Reshaping a nanobody against bacterial L-rhamnose mutarotase

The target, L-rhamnose mutarotase: MKRIGMVIGLRDEHEAEYRRLHAGEGVRDLLAQANIRNFTIYLTRFPDGQLYEFAHYEYVGADYEGDMARLAAHPRNIEWLKMCDPMQVPLPGSDGWTVMEEVYHND

The starting nanobody: QGQLVESGGGLVQPGGSLRLSCADAGDTFSRSAMAWYRQAPGKERELVARISKDGSTNYADFVKGRFTISRDNAKSTLYLQMNSLKPEDTAMYYCARFIPGSPFSAYWGQGTRVTVSA

In silico complex, binder last:
Amino acid sequence: MKRIGMVIGLRDEHEAEYRRLHAGEGVRDLLAQANIRNFTIYLTRFPDGQLYEFAHYEYVGADYEGDMARLAAHPRNIEWLKMCDPMQVPLPGSDGWTVMEEVYHND
Amino acid sequence: QGQLVESGGGLVQPGGSLRLSCADAGDTFSRSAMAWYRQAPGKERELVARISKDGSTNYADFVKGRFTISRDNAKSTLYLQMNSLKPEDTAMYYCARFIPGSPFSAYWGQGTRVTVSA
Repeated sequence: MKRIGMVIGLRDEHEAEYRRLHAGEGVRDLLAQANIRNFTIYLTRFPDGQLYEFAHYEYVGADYEGDMARLAAHPRNIEWLKMCDPMQVPLPGSDGWTVMEEVYHND
Repeated sequence: QGQLVESGGGLVQPGGSLRLSCADAGDTFSRSAMAWYRQAPGKERELVARISKDGSTNYADFVKGRFTISRDNAKSTLYLQMNSLKPEDTAMYYCARFIPGSPFSAYWGQGTRVTVSA
């Protein structure tokens, strides 16, 4: 099992639309087919005024790179990300999500 | 935001060779994993080869040593050397740049066509 934590900013003017899209079906079936589980996004505003998303997901498959390569090329996933990517604000030095280091896990 | 532009496709006979290039105008190339995908008419887009930011490579089974992926970080350019081409390799070839930790998120080029025909 792999655990991934990652962070990205969210544009204020897109918060309502972002929440609406993620309340629907989106690509939940494609994530499950790629052996992704417990994909969770937390949203909070920092004291600097910027909204941040903190995401976590687990991977339970046997071939992470293969599953991700197929998901990345799926037409519905490509279109989903075209909708969501403009709403987000990468941290400096990143093109998108920034992976965080796991420093603690308790079963 | 950089844009990915593929080039080097064309028409070749079976057994021939082509070298594909993918230029990235952005400034994140050297920190990104890169890949070549292909899509034949009526088929799903499939991975051909992947290269990490550190140069480690992975190839689809159908490549069987015929293709070599490489990168030149100084020129922000990804390459695919394709040798011993077969009719089955006929497809649109796409360059992809991945986001670390989220390898299901990629920026795509517009593709370059490779046709292998007698």

Numbering runs sequentially along each chain and follows no antibody scheme. The site combines a helical face of the target, including Met68, Ala69, Leu71 and Ala73, with strand residue Tyr57 and a loop carrying Asp95. The nanobody's CDR3 rests Phe104 against Tyr57, Met68 and Leu71, and pairs Arg97 with Asp95. Its CDR2 contributes a salt bridge from Arg50 to target Glu65, while its framework leans on the alanines.

All structures and binding effects here come from computation, not measurement. Each step modifies the working design, meaning the best one so far.

1. The Ser105→Arg variant shows reduced predicted binding. In CDR3, Ser105 only grazes target Leu81. The much longer arginine cannot be placed reliably in this model, so the contacts offer no explanation. Serine stays.

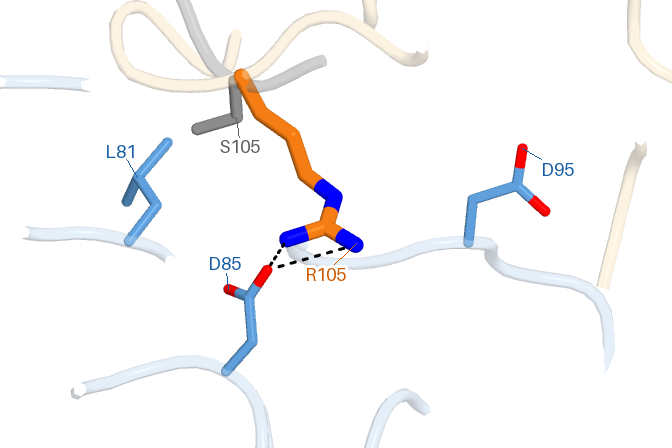
Ser105→Arg near target Leu81, Asp85 and Asp95, with the old side chain gray, the new one orange and target residues blue. Only one of the repeated predictions is pictured each time, with dashes for its possible hydrogen bonds; the text goes by what most predictions agree on, which may be fewer bonds.

2. Gly101→Asn probably impairs binding. This CDR3 glycine hydrogen-bonds through its backbone to target Tyr57. Asparagine keeps that bond, adds others to target Lys2 and Tyr64, and lies against Ile4 and Val99, yet is rejected. Fitting a side chain here may cost more in loop strain or lost hydration than the new contacts repay.

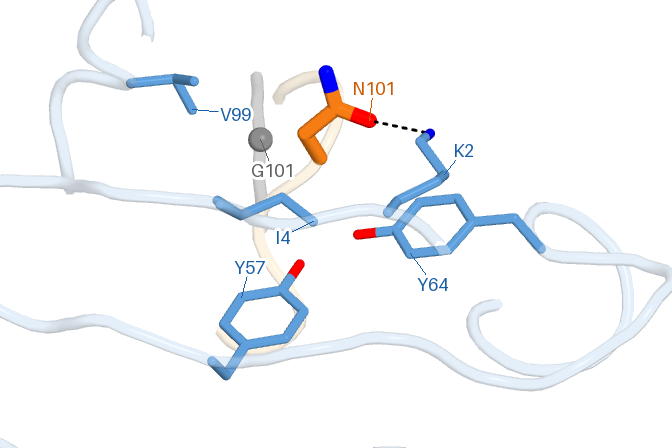
Gly101→Asn with target Lys2, Ile4, Tyr57, Tyr64 and Val99.

3. Asn58→Tyr/Phe98→Leu: modelled binding deteriorates versus the working design. Neither residue at CDR2 position 58 engages the target consistently. In CDR3, leucine gives up Phe98's faint touch on target Ala72, and Tyr107 loses its hydrogen bond to the backbone of target Asp95. That loss may matter, but neither substitution can be singled out, and both are dropped.

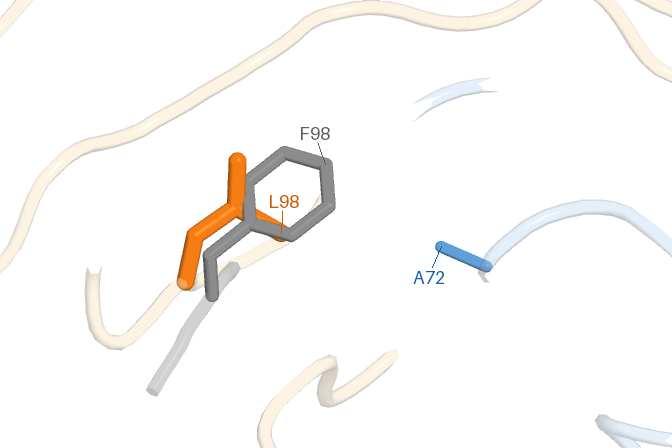
Phe98→Leu beside target Ala72.

4. Given Arg97→Ser, the variant is expected to fall short of the working design. Serine is short and neutral, so the salt bridge to target Asp95 disappears. A new backbone hydrogen bond from binder Gly2 to that aspartate apparently cannot replace the charge pairing. Arg97 is retained.

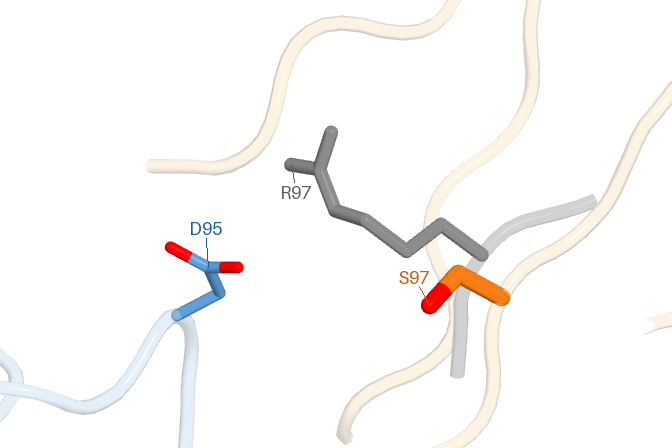
Arg97→Ser beside target Asp95.

5. Pro100→Glu comes out stronger than the working design in the prediction. Old and new residues alike only brush target Trp97 and Val99, so the contacts do not explain the gain. Removing proline's backbone constraint may let CDR3 settle better. Glu100 is carried forward.

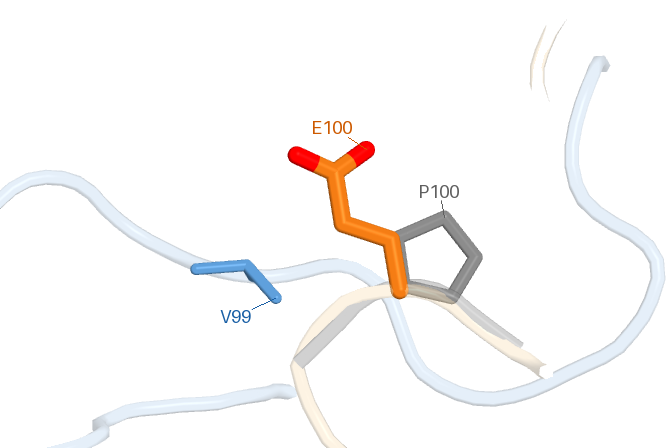
Pro100→Glu next to target Val99.

6. Put simply, Ile99→Pro/Phe104→Trp is predicted to make this binder stick more tightly. Proline gives up Ile99's contact with target Gly96. Tryptophan occupies the same target pocket as phenylalanine, formed by Ile36, Phe39, Tyr57, Met68 and Leu71, and keeps the backbone hydrogen bond to Asn77. Binder Ser102 also comes against target Met6. The larger ring may fill the hydrophobic pocket better, or proline may favor a useful loop shape. The effects are not separated, and both substitutions are kept.

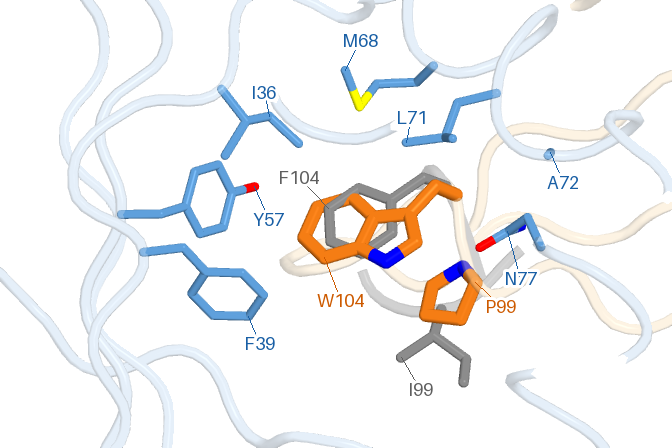
Ile99→Pro/Phe104→Trp with target Ile36, Phe39, Tyr57, Met68, Leu71 and Asn77.

7. The Phe98→Leu variant shows essentially unchanged computed binding. Phe98 by now rests on target Ala69 and Ala72, and leucine holds neither. Binder Trp104 picks up Ala72, perhaps compensating, while framework Trp108 leaves target Ala73. The ring at 98 seems dispensable here, but with nothing gained, phenylalanine stays.

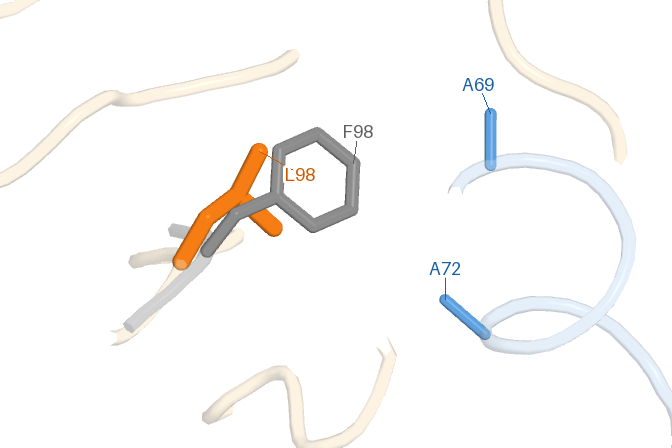
Phe98→Leu with target Ala69 and Ala72.

8. Phe98→Tyr/Trp104→Ser is predicted to impair binding severely. Tyr98 merely skims target Ala72. Ser104 keeps the backbone bond to target Asn77, but of the pocket walls it reaches only Leu71. Binder Gly101 also loses its bond to Tyr57, and new contacts around the target's Asp95 loop do not rescue the variant. An emptied pocket is the likeliest cause, though the tyrosine may contribute. Neither is adopted.

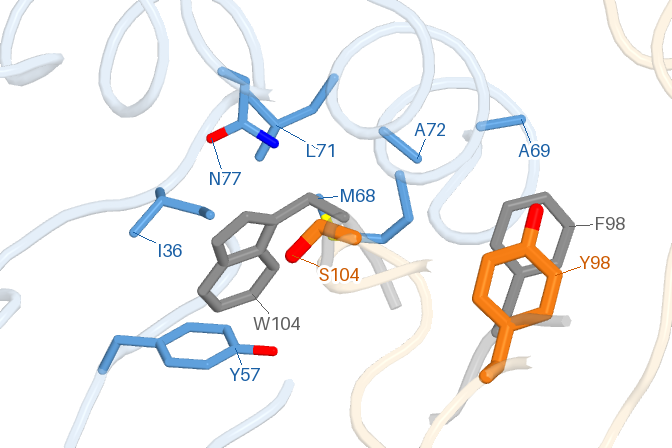
Phe98→Tyr/Trp104→Ser with target Ile36, Tyr57, Met68, Leu71, Ala72 and Asn77.

9. Arg50→Ile/Gly101→Ile: modelled binding deteriorates sharply. Ile50 forfeits arginine's salt bridges to target Asp63 and Glu65 and hardly reaches the surface. Ile101 keeps the Tyr57 bond and meets target Met6, Trp97, Thr98 and Val99, but binder Glu100 and Ser102 lose their hold on Val99 and Met6. Lost charge pairing and a crowded loop could both be responsible. The pair is discarded.

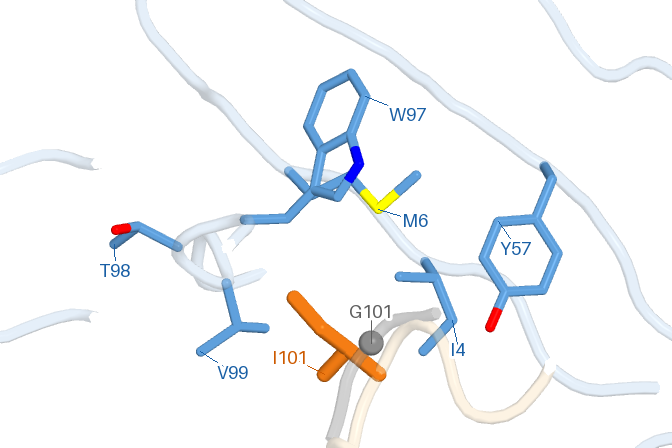
Gly101→Ile with target Met6, Tyr57, Trp97, Thr98 and Val99.

10. Given Glu100→Val, the variant is expected to roughly equal the working design. Glutamate now lies against target Val99, whereas valine only grazes it and Trp97. Binder Trp104 gains contact with target Met6 and Leu81, while losses include Gly101's bond to Tyr57. Negative charge at 100 thus seems unnecessary, which fits the idea that step 5 benefits from removing proline. Glu100 remains.

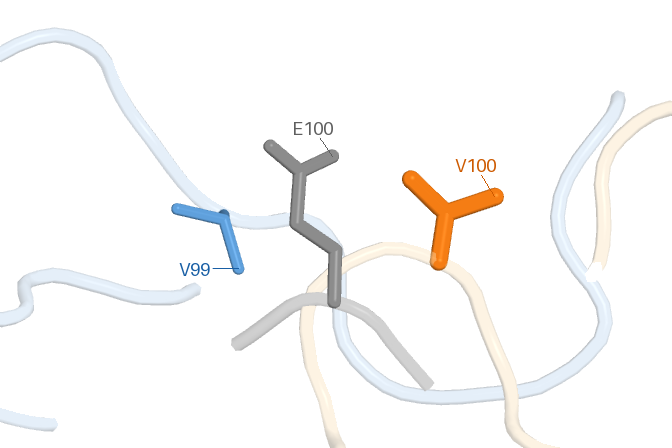
Glu100→Val next to target Val99.

11. Phe98→Trp is computed to be far weaker than the working design. Tryptophan keeps target Ala72 but loses Ala69, and binder Trp104 adds target Met6. Such small shifts hardly explain so large a drop. Since the smaller leucine is tolerated in step 7, the double ring may be too bulky against this helix. Phe98 is kept.

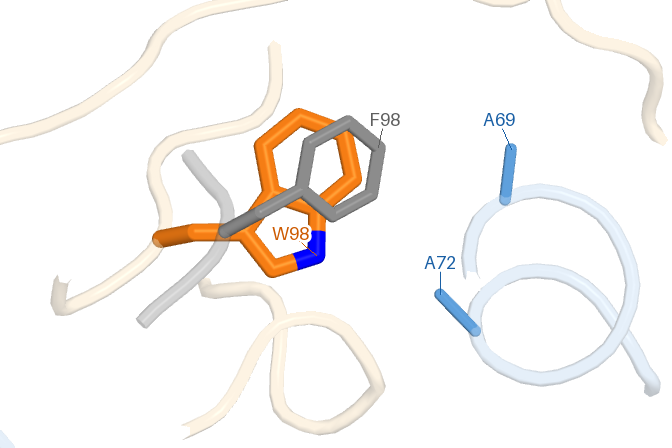
Phe98→Trp with target Ala69 and Ala72.

12. In short, Arg97→Lys/Gly101→Leu makes the modelled binder stick much less tightly. Lysine preserves the salt bridge to target Asp95. Leucine reaches target Val99 but loses the backbone bond to Tyr57. Binder Trp104 now bonds to Tyr57 and leaves target Ile36, while Glu100 and Ser102 shed contacts. Leucine is the more plausible culprit, although lysine is not tested alone. Both are dropped.

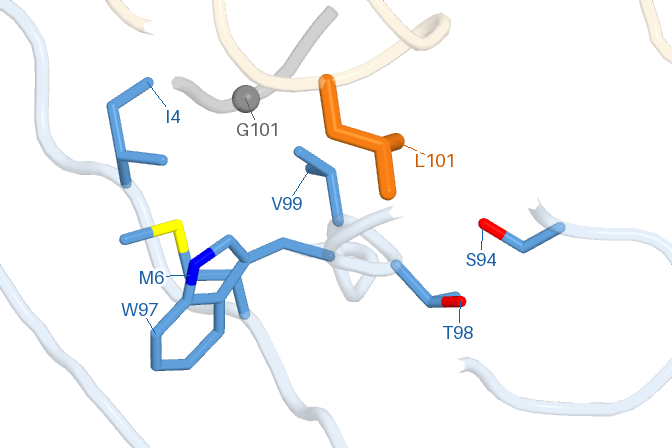
Gly101→Leu with target Ile4, Met6, Trp97 and Val99.

13. The Glu100→Tyr/Gly101→Leu variant shows greatly reduced predicted binding. Tyrosine makes only glancing contact with target Trp97 and Val99. Leucine again trades the Tyr57 bond for Val99, and binder Ser102 and Trp104 again lose target Met6 and Ile36, respectively. The same disruption with a different partner casts suspicion on Leu101 without isolating it. The working design stands.

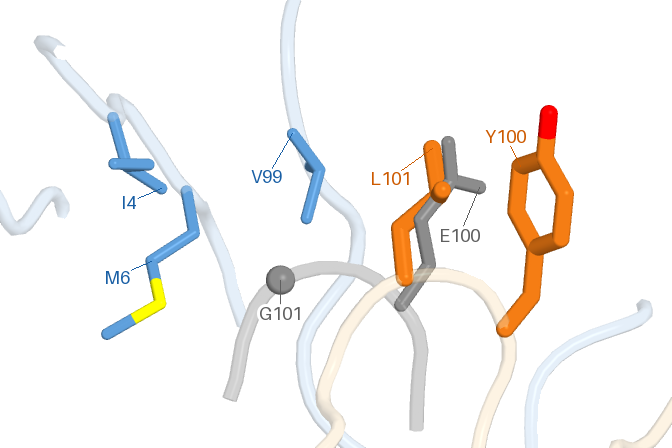
Glu100→Tyr/Gly101→Leu with target Ile4, Met6 and Val99.

14. Gly101→Val probably weakens binding. Valine retains the Tyr57 bond and nestles against target Met6, Trp97 and Val99, but binder Glu100 and Ser102 lose their contacts with that patch. Every replacement tried at 101 belongs to a poorer variant, suggesting that the loop needs glycine's small size or backbone freedom. Glycine stays.

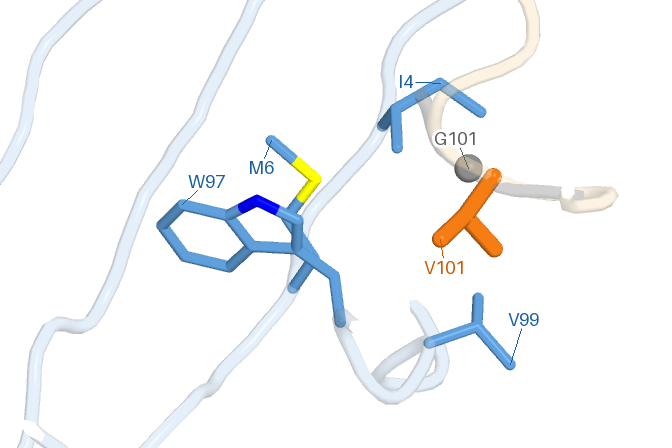
Gly101→Val with target Ile4, Met6, Trp97 and Val99.

15. Ser102→Tyr: predicted binding improves over the working design. Serine at this CDR3 position touches only target Met6, whereas tyrosine also spans Leu81 and Trp97. Covering this hydrophobic patch with a ring apparently outweighs the contacts lost by binder Thr28, Arg31 and Trp108 with target Asp95, Gly93 and Ile78, respectively. Tyr102 is carried forward.

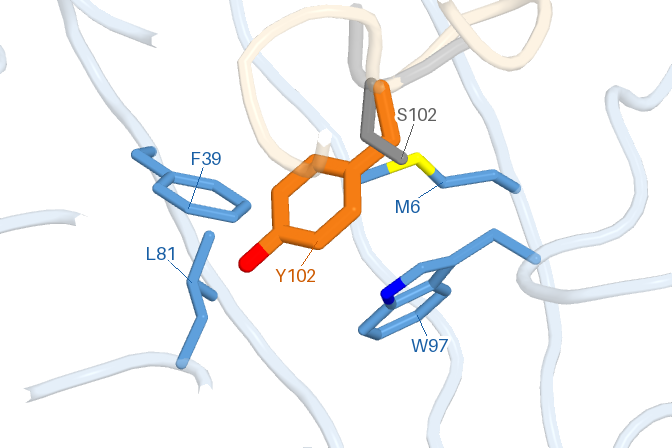
Ser102→Tyr with target Met6, Phe39, Leu81 and Trp97.

16. Given Asn58→Lys/Ser105→Arg, the variant is expected to surpass the working design. Position 58 still makes no lasting contact. Ser105 by now hydrogen-bonds to target Asp85, and arginine turns this into a salt bridge while lying along Leu81. The same arginine fares worse in step 1, so the remodelled CDR3 may now position it better, though a contribution from Lys58 cannot be excluded. Both are kept.

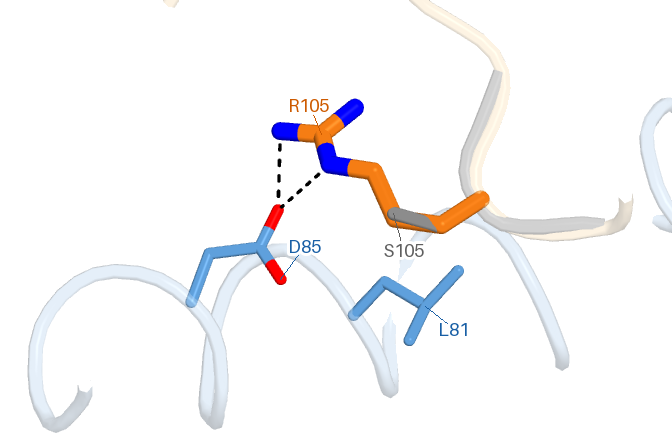
Ser105→Arg with target Leu81 and Asp85.

The best design overall is the product of step 16: QGQLVESGGGLVQPGGSLRLSCADAGDTFSRSAMAWYRQAPGKERELVARISKDGSTKYADFVKGRFTISRDNAKSTLYLQMNSLKPEDTAMYYCARFPEGYPWRAYWGQGTRVTVSA

It carries Asn58→Lys/Ile99→Pro/Pro100→Glu/Ser102→Tyr/Phe104→Trp/Ser105→Arg. Its interface is modelled with confidence, and its predicted binding is far better than the starting nanobody's.

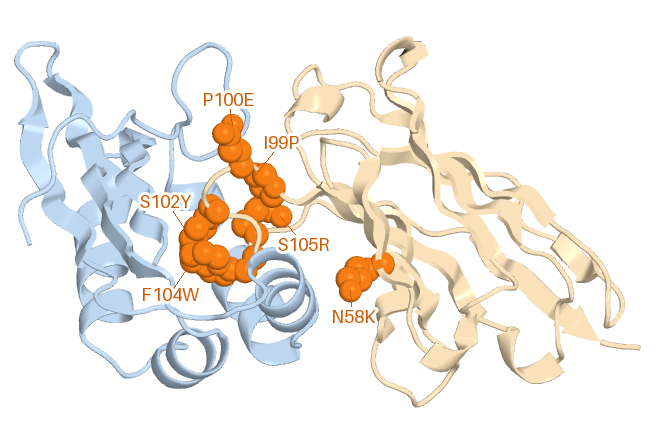
The whole final complex, with the target pale blue, the binder pale orange and side chains that differ from the start as orange spheres.

Against this target, the predictions favor an aromatic CDR3 core flanked by positive charges. Binder position 104 suits a large ring in the pocket around target Phe39, Tyr57 and Met68, and position 102 suits tyrosine across Met6, Leu81 and Trp97. Binder Arg50 pairs with target Asp63 and Glu65, Arg97 with Asp95 and, in the remodelled loop, Arg105 with Asp85.

They also favor glycine at binder position 101 and phenylalanine or leucine at 98, while 100 accepts glutamate or valine. They argue against emptying the pocket at 104, neutralizing the arginines at 50 or 97, placing tryptophan at 98, or adding a side chain at 101, even one that makes extra contacts.